Scientist: The target is a bacterial mRNA interferase: MKTFQCAQIWLVNFDPSFGHEYQKIRPALIIQHEDYIASGNLLTVIPISSQIVNPSELDILITANSRNRLMKNSLLKTKQISSFDKKRFIKLIGRADSEIMAKMNSHLQRFICGK

The starting binder is a nanobody, numbered sequentially like the target: EVQLLESGGGLVQPGGSLRLSCAASGFTINDYVMSWVRQAPGKGPEWVSGIIVRYDVPYYADSVQGRFTISRDNSKNTLYLQMNSLRAEDTAVYYCARDAPSDYNIIGRLDAIDSRGQGTLVTVSS

Computed backbone of the complex, before any changes:
């Protein structure tokens, strides 16, 4: 039984996809608050890319370490926020630290329209 | 210096089994996507299987799904391919390969390979 938690990094199948959407299998960060995880079939994630040259304005550098277990230093691609069926989630690989989560929240507030 | 050394090939009857090994040196396979690629006589190369070594996540071409199993032993820096229910069309030189990942993709992409060994011949014949 897969148990999902906020701040976990999973290998996720992004296919099928269209156009400029991310494709194939890649790491993604679960950003869905714990209170909403158990009661549905979808999880909100932000994809992670190892292409760190020329980052976009809202990208966040994640330095690879033993907790997140990323293969290499990577960018959290905040603008590519997505909602995926739990069946797309292949394997838990690690967790983001609180500093990354705080920065993600700050960047996401700038990206989404609201206040 | 990156080196990949395949072994375990041979002559086997249809329906038989073989286990290929690939000893890697000059790099740690745990940091890479590793693949098996085969080339039949007179044909172009064909991707067979790949694995995201660190996470132990395997992938297979449709032609071998359910018959072949890719695995690794990180302590020996060695990649394996267990081949069961072999058929004549599996006859080929099998190469161990290291992908040059541009992103996290696990891929049946021959153009992603940056290094491969000299190969080991598998012949499936009556």
């Amino acid at each position: 039984m897969k148990t999902f938690q906020c701040a976990q990094i999973w290998l996720v199948n992004f296919d099928p996809s269209f156009g400029h959407e991310y494709q194939k299998i890649r790491p993604a960060l679960i950003i869905q608050h714990e209170d909403y995880i158990a009661s549905g079939n979808l999880l909100t994630v932000i994809p992670i890319s190892s292409q760190i040259v020329n980052p976009s304005e809202l990208d966040i550098l994640i330095t690879a370490n033993s907790r997140n277990r990323l293969m290499k230093n990577s960018l959290l691609k905040t603008k590519q926020i997505s909602s995926f069926d739990k069946k797309r989630f292949i394997k838990l690989i690690g967790r983001a630290d609180s500093e990354i989560m705080a920065k993600m929240n700050s960047h996401l507030q700038r990206f989404i329209c609201g206040k | 210096e990156v080196q990949l050394l395949e072994s375990g090939g041979g002559l086997v009857q249809p329906g038989g089994s073989l286990r290929l090994s690939c000893a890697a040196s000059g790099f740690t396979i745990n940091d890479y996507v590793m693949s098996w690629v085969r080339q039949a006589p007179g044909k172009g190369p064909e991707w067979v299987s790949g694995i995201i070594v660190r996470y132990d996540v395997p992938y297979y071409a449709d032609s071998v799904q359910g018959r072949f199993t890719i695995s690794r032993d990180n302590s020996k820096n060695t990649l394996y391919l267990q081949m069961n229910s072999l058929r004549a069309e599996d006859t080929a030189v099998y190469y161990c390969a290291r992908d040059a990942p541009s992103d996290y993709n696990i891929i049946g992409r021959l153009d992603a390979i940056d290094s491969r060994g000299q190969g080991t011949l598998v012949t499936v014949s009556s």

All structures and binding outcomes here are model predictions, so experiments might show something different.

The first candidate is R54F, in the binder's CDR2 loop, where arginine rests against target M71. Assess whether it damages predicted binding.

Colleague: It doesn't; predicted binding improves. Phenylalanine also touches M71, and its nonpolar ring probably suits methionine better than a charged side chain does. This candidate becomes the template, the design that further substitutions build on and are compared with.

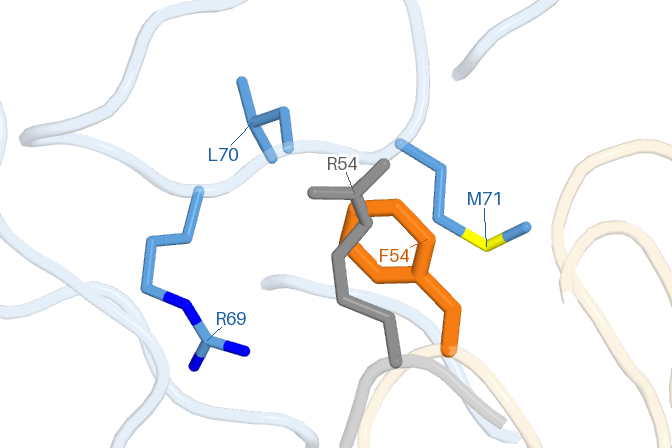
R54F near target R69, L70 and M71, with the old side chain gray, the new one orange and target residues blue. Only one of the repeated predictions is pictured each time, with dashes for its possible hydrogen bonds; the text counts only contacts that most of the models share.

Scientist: Binder D111, in CDR3, has no lasting target contact. What is the expected binding outcome of D111Q?

Colleague: Probably unchanged binding. Glutamine makes no lasting contact either, which may explain the indifference. The template keeps D111.

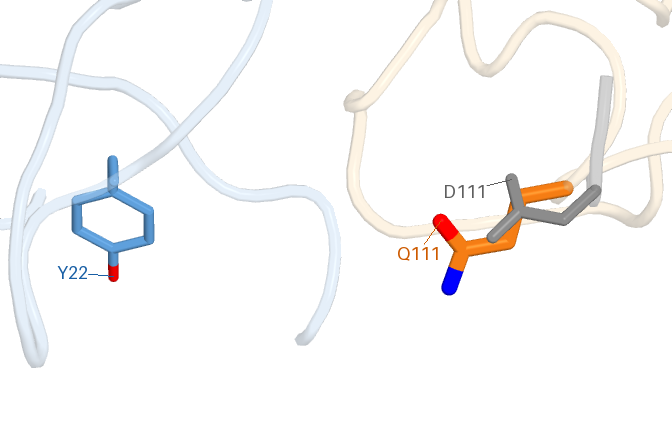
D111Q with target Y22.

Scientist: Binder Y55, in CDR2, lies against target L11, M71 and I93. It hydrogen-bonds to the backbone of target R69 and M71, and its own backbone bonds to target K91. Should I expect Y55I to boost binding?

Colleague: No, expect a steep decline, with no reliable bound arrangement. Short, branched isoleucine presumably cannot replace the ring's packing or the hydroxyl's hydrogen bonds.

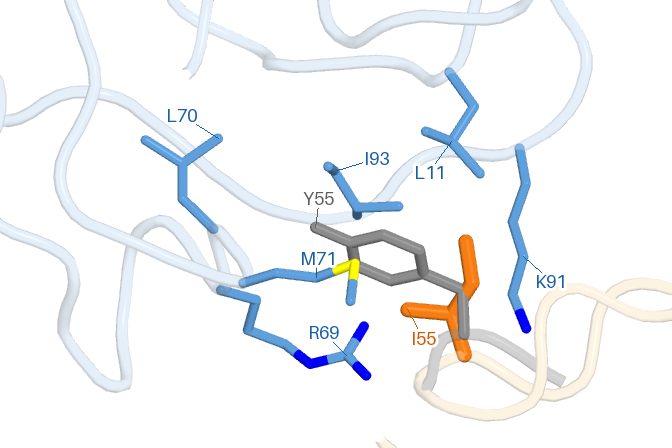
Y55I overlaid on the template's pose, with target L11, R69, M71, K91 and I93.

Scientist: Binder I106, in CDR3, leans on target K24. Assess whether I106D harms predicted binding.

Colleague: It doesn't; computed binding is stable. Aspartate only grazes K24, suggesting that this contact matters little in the present template. I106 stays.

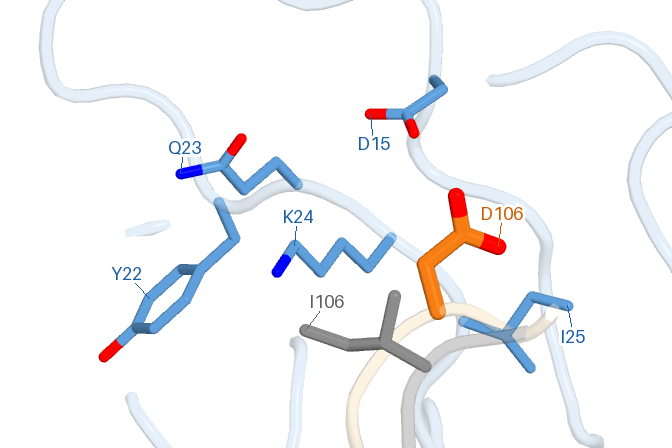
I106D with target D15 and Y22 through I25.

Scientist: Binder D99, in CDR3, makes no persistent target contact. What is the expected outcome of D99N?

Colleague: Probably much improved binding, so N99 joins the template. Asparagine makes no persistent contact either, but the interface shifts. Binder I52 now meets target I25, binder Y59 reaches target Q23, and binder Y104 trades target P27, I48 and S49 for F14. Removing the charge may help the loop settle, though the contacts don't establish why the gain is so large.

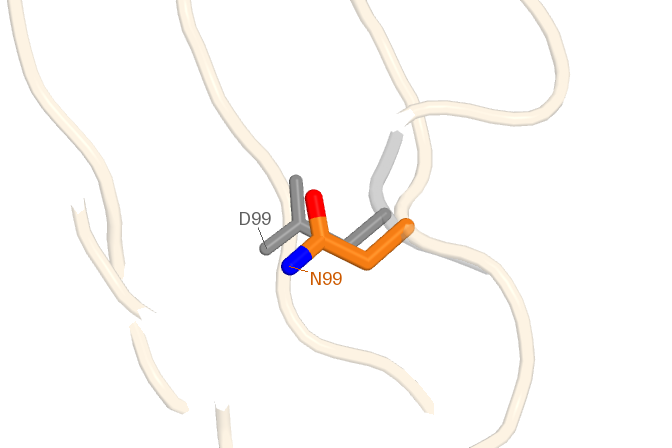
D99N, with no target residue close enough to draw.

Scientist: Binder F54 sits against target M71. Should I expect F54Y to boost binding?

Colleague: No, expect a decline. Tyrosine still touches M71, but among other shifts, binder I107 loses its backbone hydrogen bond with target Q23. Since phenylalanine beats both arginine and tyrosine, this spot seems to prefer a wholly nonpolar side chain.

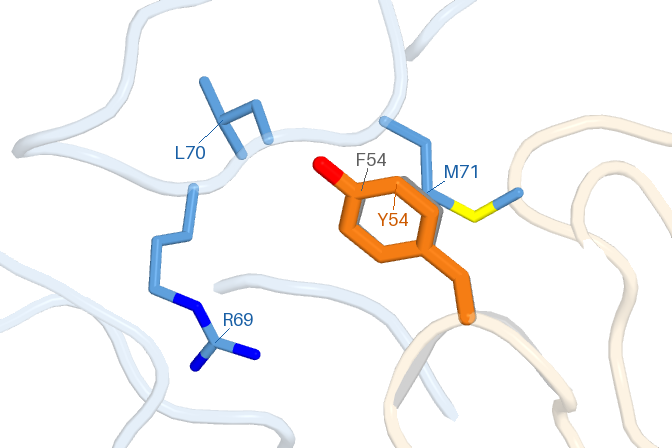
F54Y with target R69, L70 and M71.

Scientist: With N99 in the template, binder I106 contacts target Y22 and K24. Assess whether I106D damages predicted binding now.

Colleague: It does; predicted binding suffers. Aspartate forms a salt bridge with K24 but leaves Y22, and the charge pair apparently cannot repay the lost packing. A substitution tolerated in one template can be costly in another.

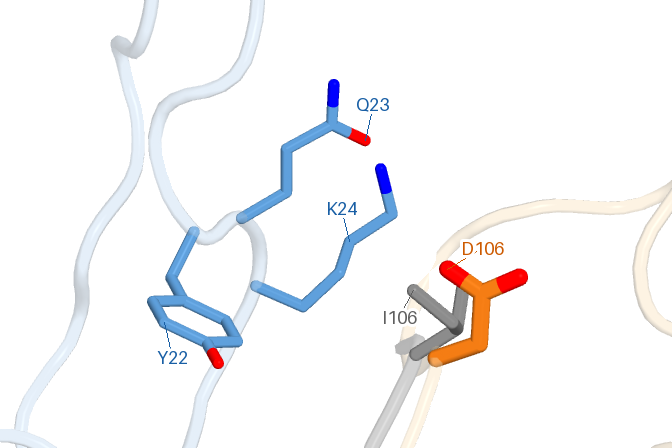
I106D with target Y22, Q23 and K24.

Scientist: Binder Y55 retains its hydrogen bonds and nestles among target L11, R69, M71 and I93. What is the expected outcome of Y55M?

Colleague: Probably greatly diminished binding, and the binder can't be placed with confidence. Methionine is long and hydrophobic, but this site likely needs tyrosine's flat ring and polar tip.

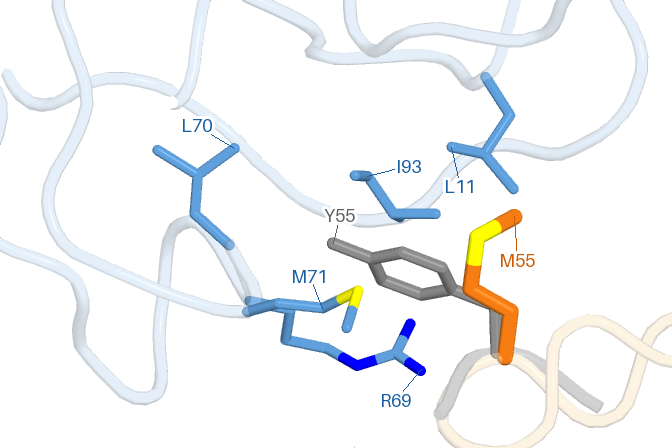
Y55M overlaid on the template's pose, with target L11, R69, M71 and I93.

Scientist: Binder I106 still touches target Y22 and K24. Should I expect I106N to strengthen binding?

Colleague: No, expect a decline. Asparagine gives up both contacts and merely brushes target Q23. As it is neutral, the problem it shares with aspartate in this template is probably the loss of nonpolar surface.

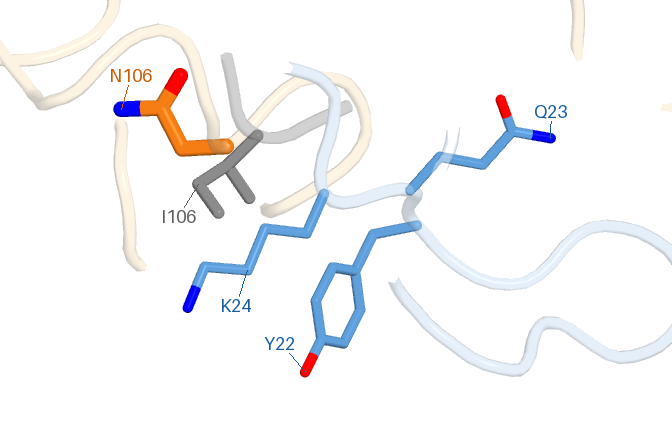
I106N with target Y22, Q23 and K24.

Scientist: Binder G108, in CDR3, just skims target E21. Assess whether G108S weakens predicted binding.

Colleague: It does; modelled binding suffers. Serine has only a glancing contact with target Y22, while binder Y59 loses target I25 and binder Y104 shifts its contacts. Glycine may allow a loop shape that serine disfavors.

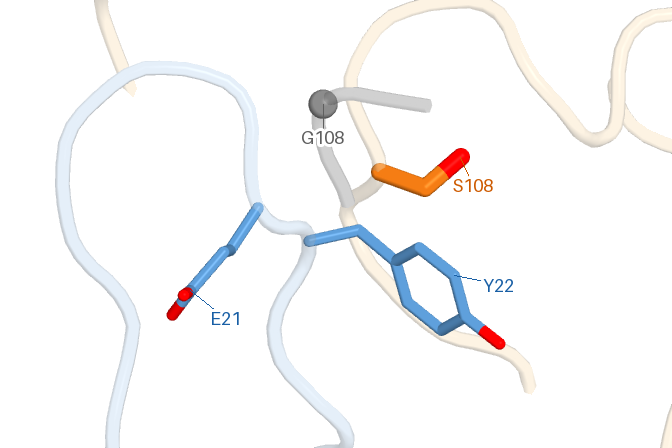
G108S with target E21 and Y22.

Scientist: Binder Y55 spans target L11, R69, M71 and I93 and bonds to the target backbone. What is the expected outcome of Y55L?

Colleague: Probably far weaker binding, with no dependable pose to inspect. Leucine branches farther from the backbone than isoleucine yet also fares badly, suggesting that aliphatic bulk is insufficient whatever its shape.

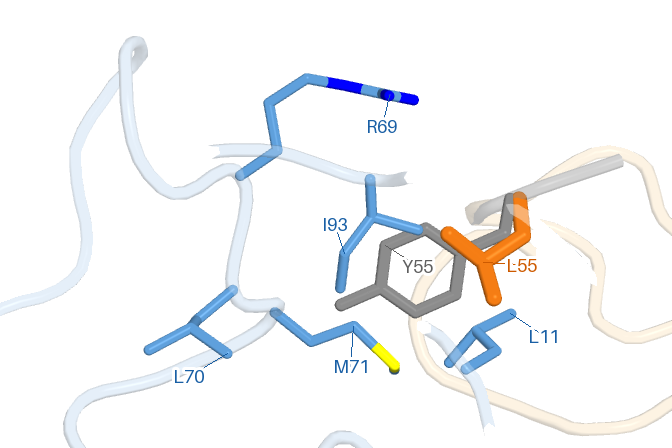
Y55L overlaid on the template's pose, with target L11, R69, M71 and I93.

Scientist: Binder N105, in CDR3, touches target I25 and hydrogen-bonds to its backbone through both side chain and backbone. Should I expect N105F to boost binding?

Colleague: Yes, a boost is predicted, and F105 enters the template. Phenylalanine gives up the side-chain bond, keeps the other I25 contacts and reaches target M71. Binder Y104 also returns to target P27, I48 and S49, but it does that in some poorer candidates too. Covering the nonpolar patch formed by I25 and M71 is the likelier explanation.

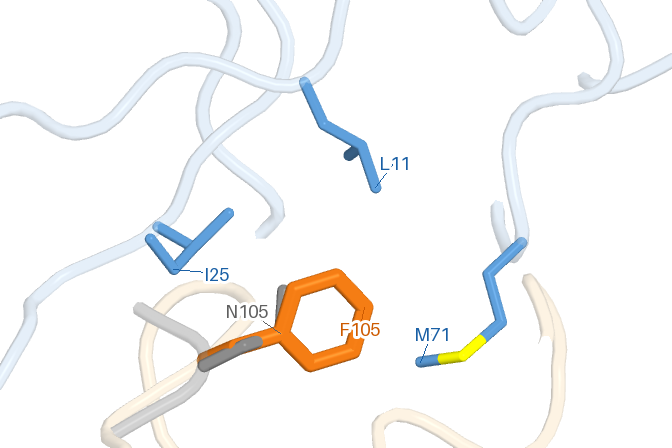
N105F with target L11, I25 and M71.

Scientist: Binder F105 now bridges target I25 and M71. Assess whether F105V damages predicted binding.

Colleague: It does; computed binding suffers badly. Valine keeps the packing and backbone bond with I25 but misses M71, and binder Y104 loses its hydrogen bond to the backbone of target K72. Reach seems to matter, although asparagine also misses M71, so that alone may not explain so large a drop.

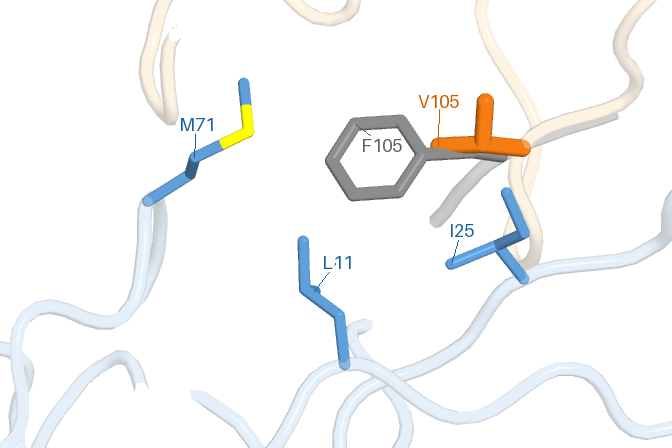
F105V with target L11, I25 and M71.

Scientist: Binder S102, in CDR3, has only a faint contact with target S50. What is the expected outcome of S102G?

Colleague: Probably unchanged binding. Glycine's backbone hydrogen-bonds to S50, but added flexibility might offset that gain. The template keeps S102.

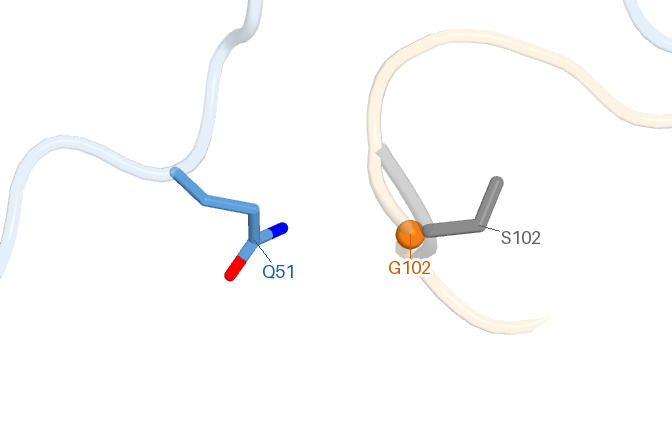
S102G with target Q51.

Scientist: Binder Y55 rests on target L11, M71 and I93, with its hydrogen bonds intact. Should I expect Y55S to improve binding?

Colleague: No, expect a severe decline, with no trustworthy placement of the binder. Serine has a hydroxyl, but is presumably too short to deliver it to the same partners or to cover the hydrophobic surface.

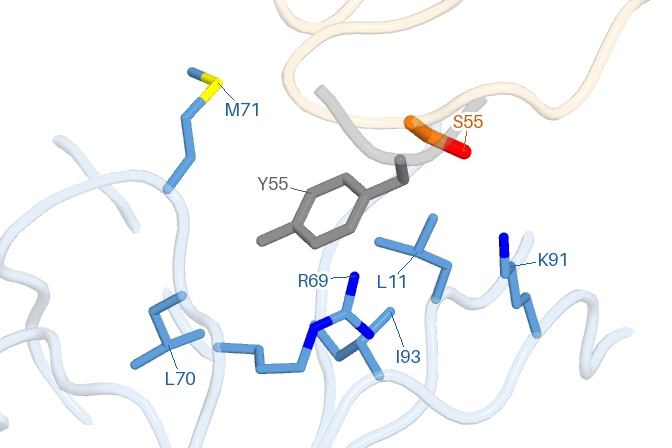
Y55S overlaid on the template's pose, with target L11, R69, M71, K91 and I93.

Scientist: Binder D103, in CDR3, forms a salt bridge with target R26, hydrogen-bonds to target S49 and S50, and touches target Q51. Assess whether D103K harms predicted binding.

Colleague: It doesn't; predicted binding is stable, although lysine retains only the Q51 contact. The contacts don't explain this tolerance. Perhaps aspartate's bonds only just repay the cost of shedding water. D103 stays.

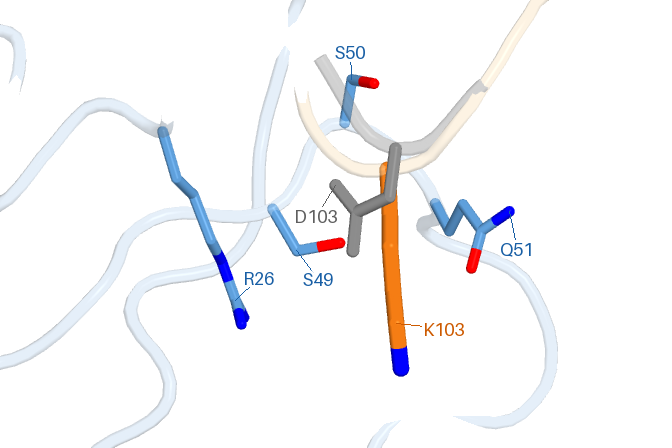
D103K with target R26, S49, S50 and Q51.

Scientist: Binder Y55 contacts target L11, M71 and I93 and bonds to the backbone of target R69 and M71. What is the expected outcome of Y55F?

Colleague: Probably diminished binding, though less so than with the other replacements here. Phenylalanine keeps L11, I93 and the backbone bond to target K91, but loses the hydroxyl's bonds and the M71 contact. Binder Y104 also loses its bond to target K72. The ring appears to hold the pose, with the hydroxyl securing it further.

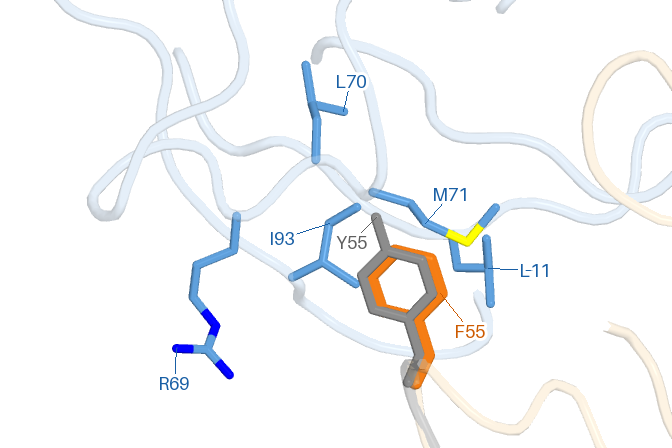
Y55F with target L11, R69, M71 and I93.

Scientist: Which design comes out best overall?

Colleague: The template carrying R54F, D99N and N105F, which is predicted to bind far better than the starting nanobody: EVQLLESGGGLVQPGGSLRLSCAASGFTINDYVMSWVRQAPGKGPEWVSGIIVFYDVPYYADSVQGRFTISRDNSKNTLYLQMNSLRAEDTAVYYCARNAPSDYFIIGRLDAIDSRGQGTLVTVSS

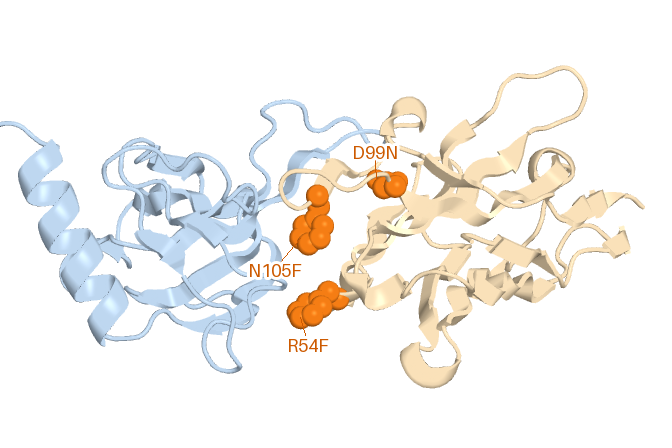
The final complex, with the target pale blue, the binder pale orange and the side chains changed by R54F, D99N and N105F as orange spheres.

Scientist: What does this target want from a binder?

Colleague: The predictions favor aromatic side chains over the target's nonpolar L11, I25, M71 and I93. On the binder, that means tyrosine at 55, for both ring and hydroxyl, and phenylalanine at 54 and 105. They also favor neutral asparagine at 99, apparently indirectly, and alongside it isoleucine at 106 and glycine at 108.

In the final model, binder F105 and I107 pair backbone to backbone with target I25 and Q23. Binder Y104 lies against target R26, P27 and I48 through S50 and bonds to target K72 and S74, though no substitution tests its importance. Binder positions 102, 103 and 111 each tolerate the one change tried, even the well-connected 103.

The predictions argue against replacing binder Y55, shrinking 105, or putting polar side chains at 54, 106 or 108 in this template. They also show that a new salt bridge or hydrogen bond need not make a better design.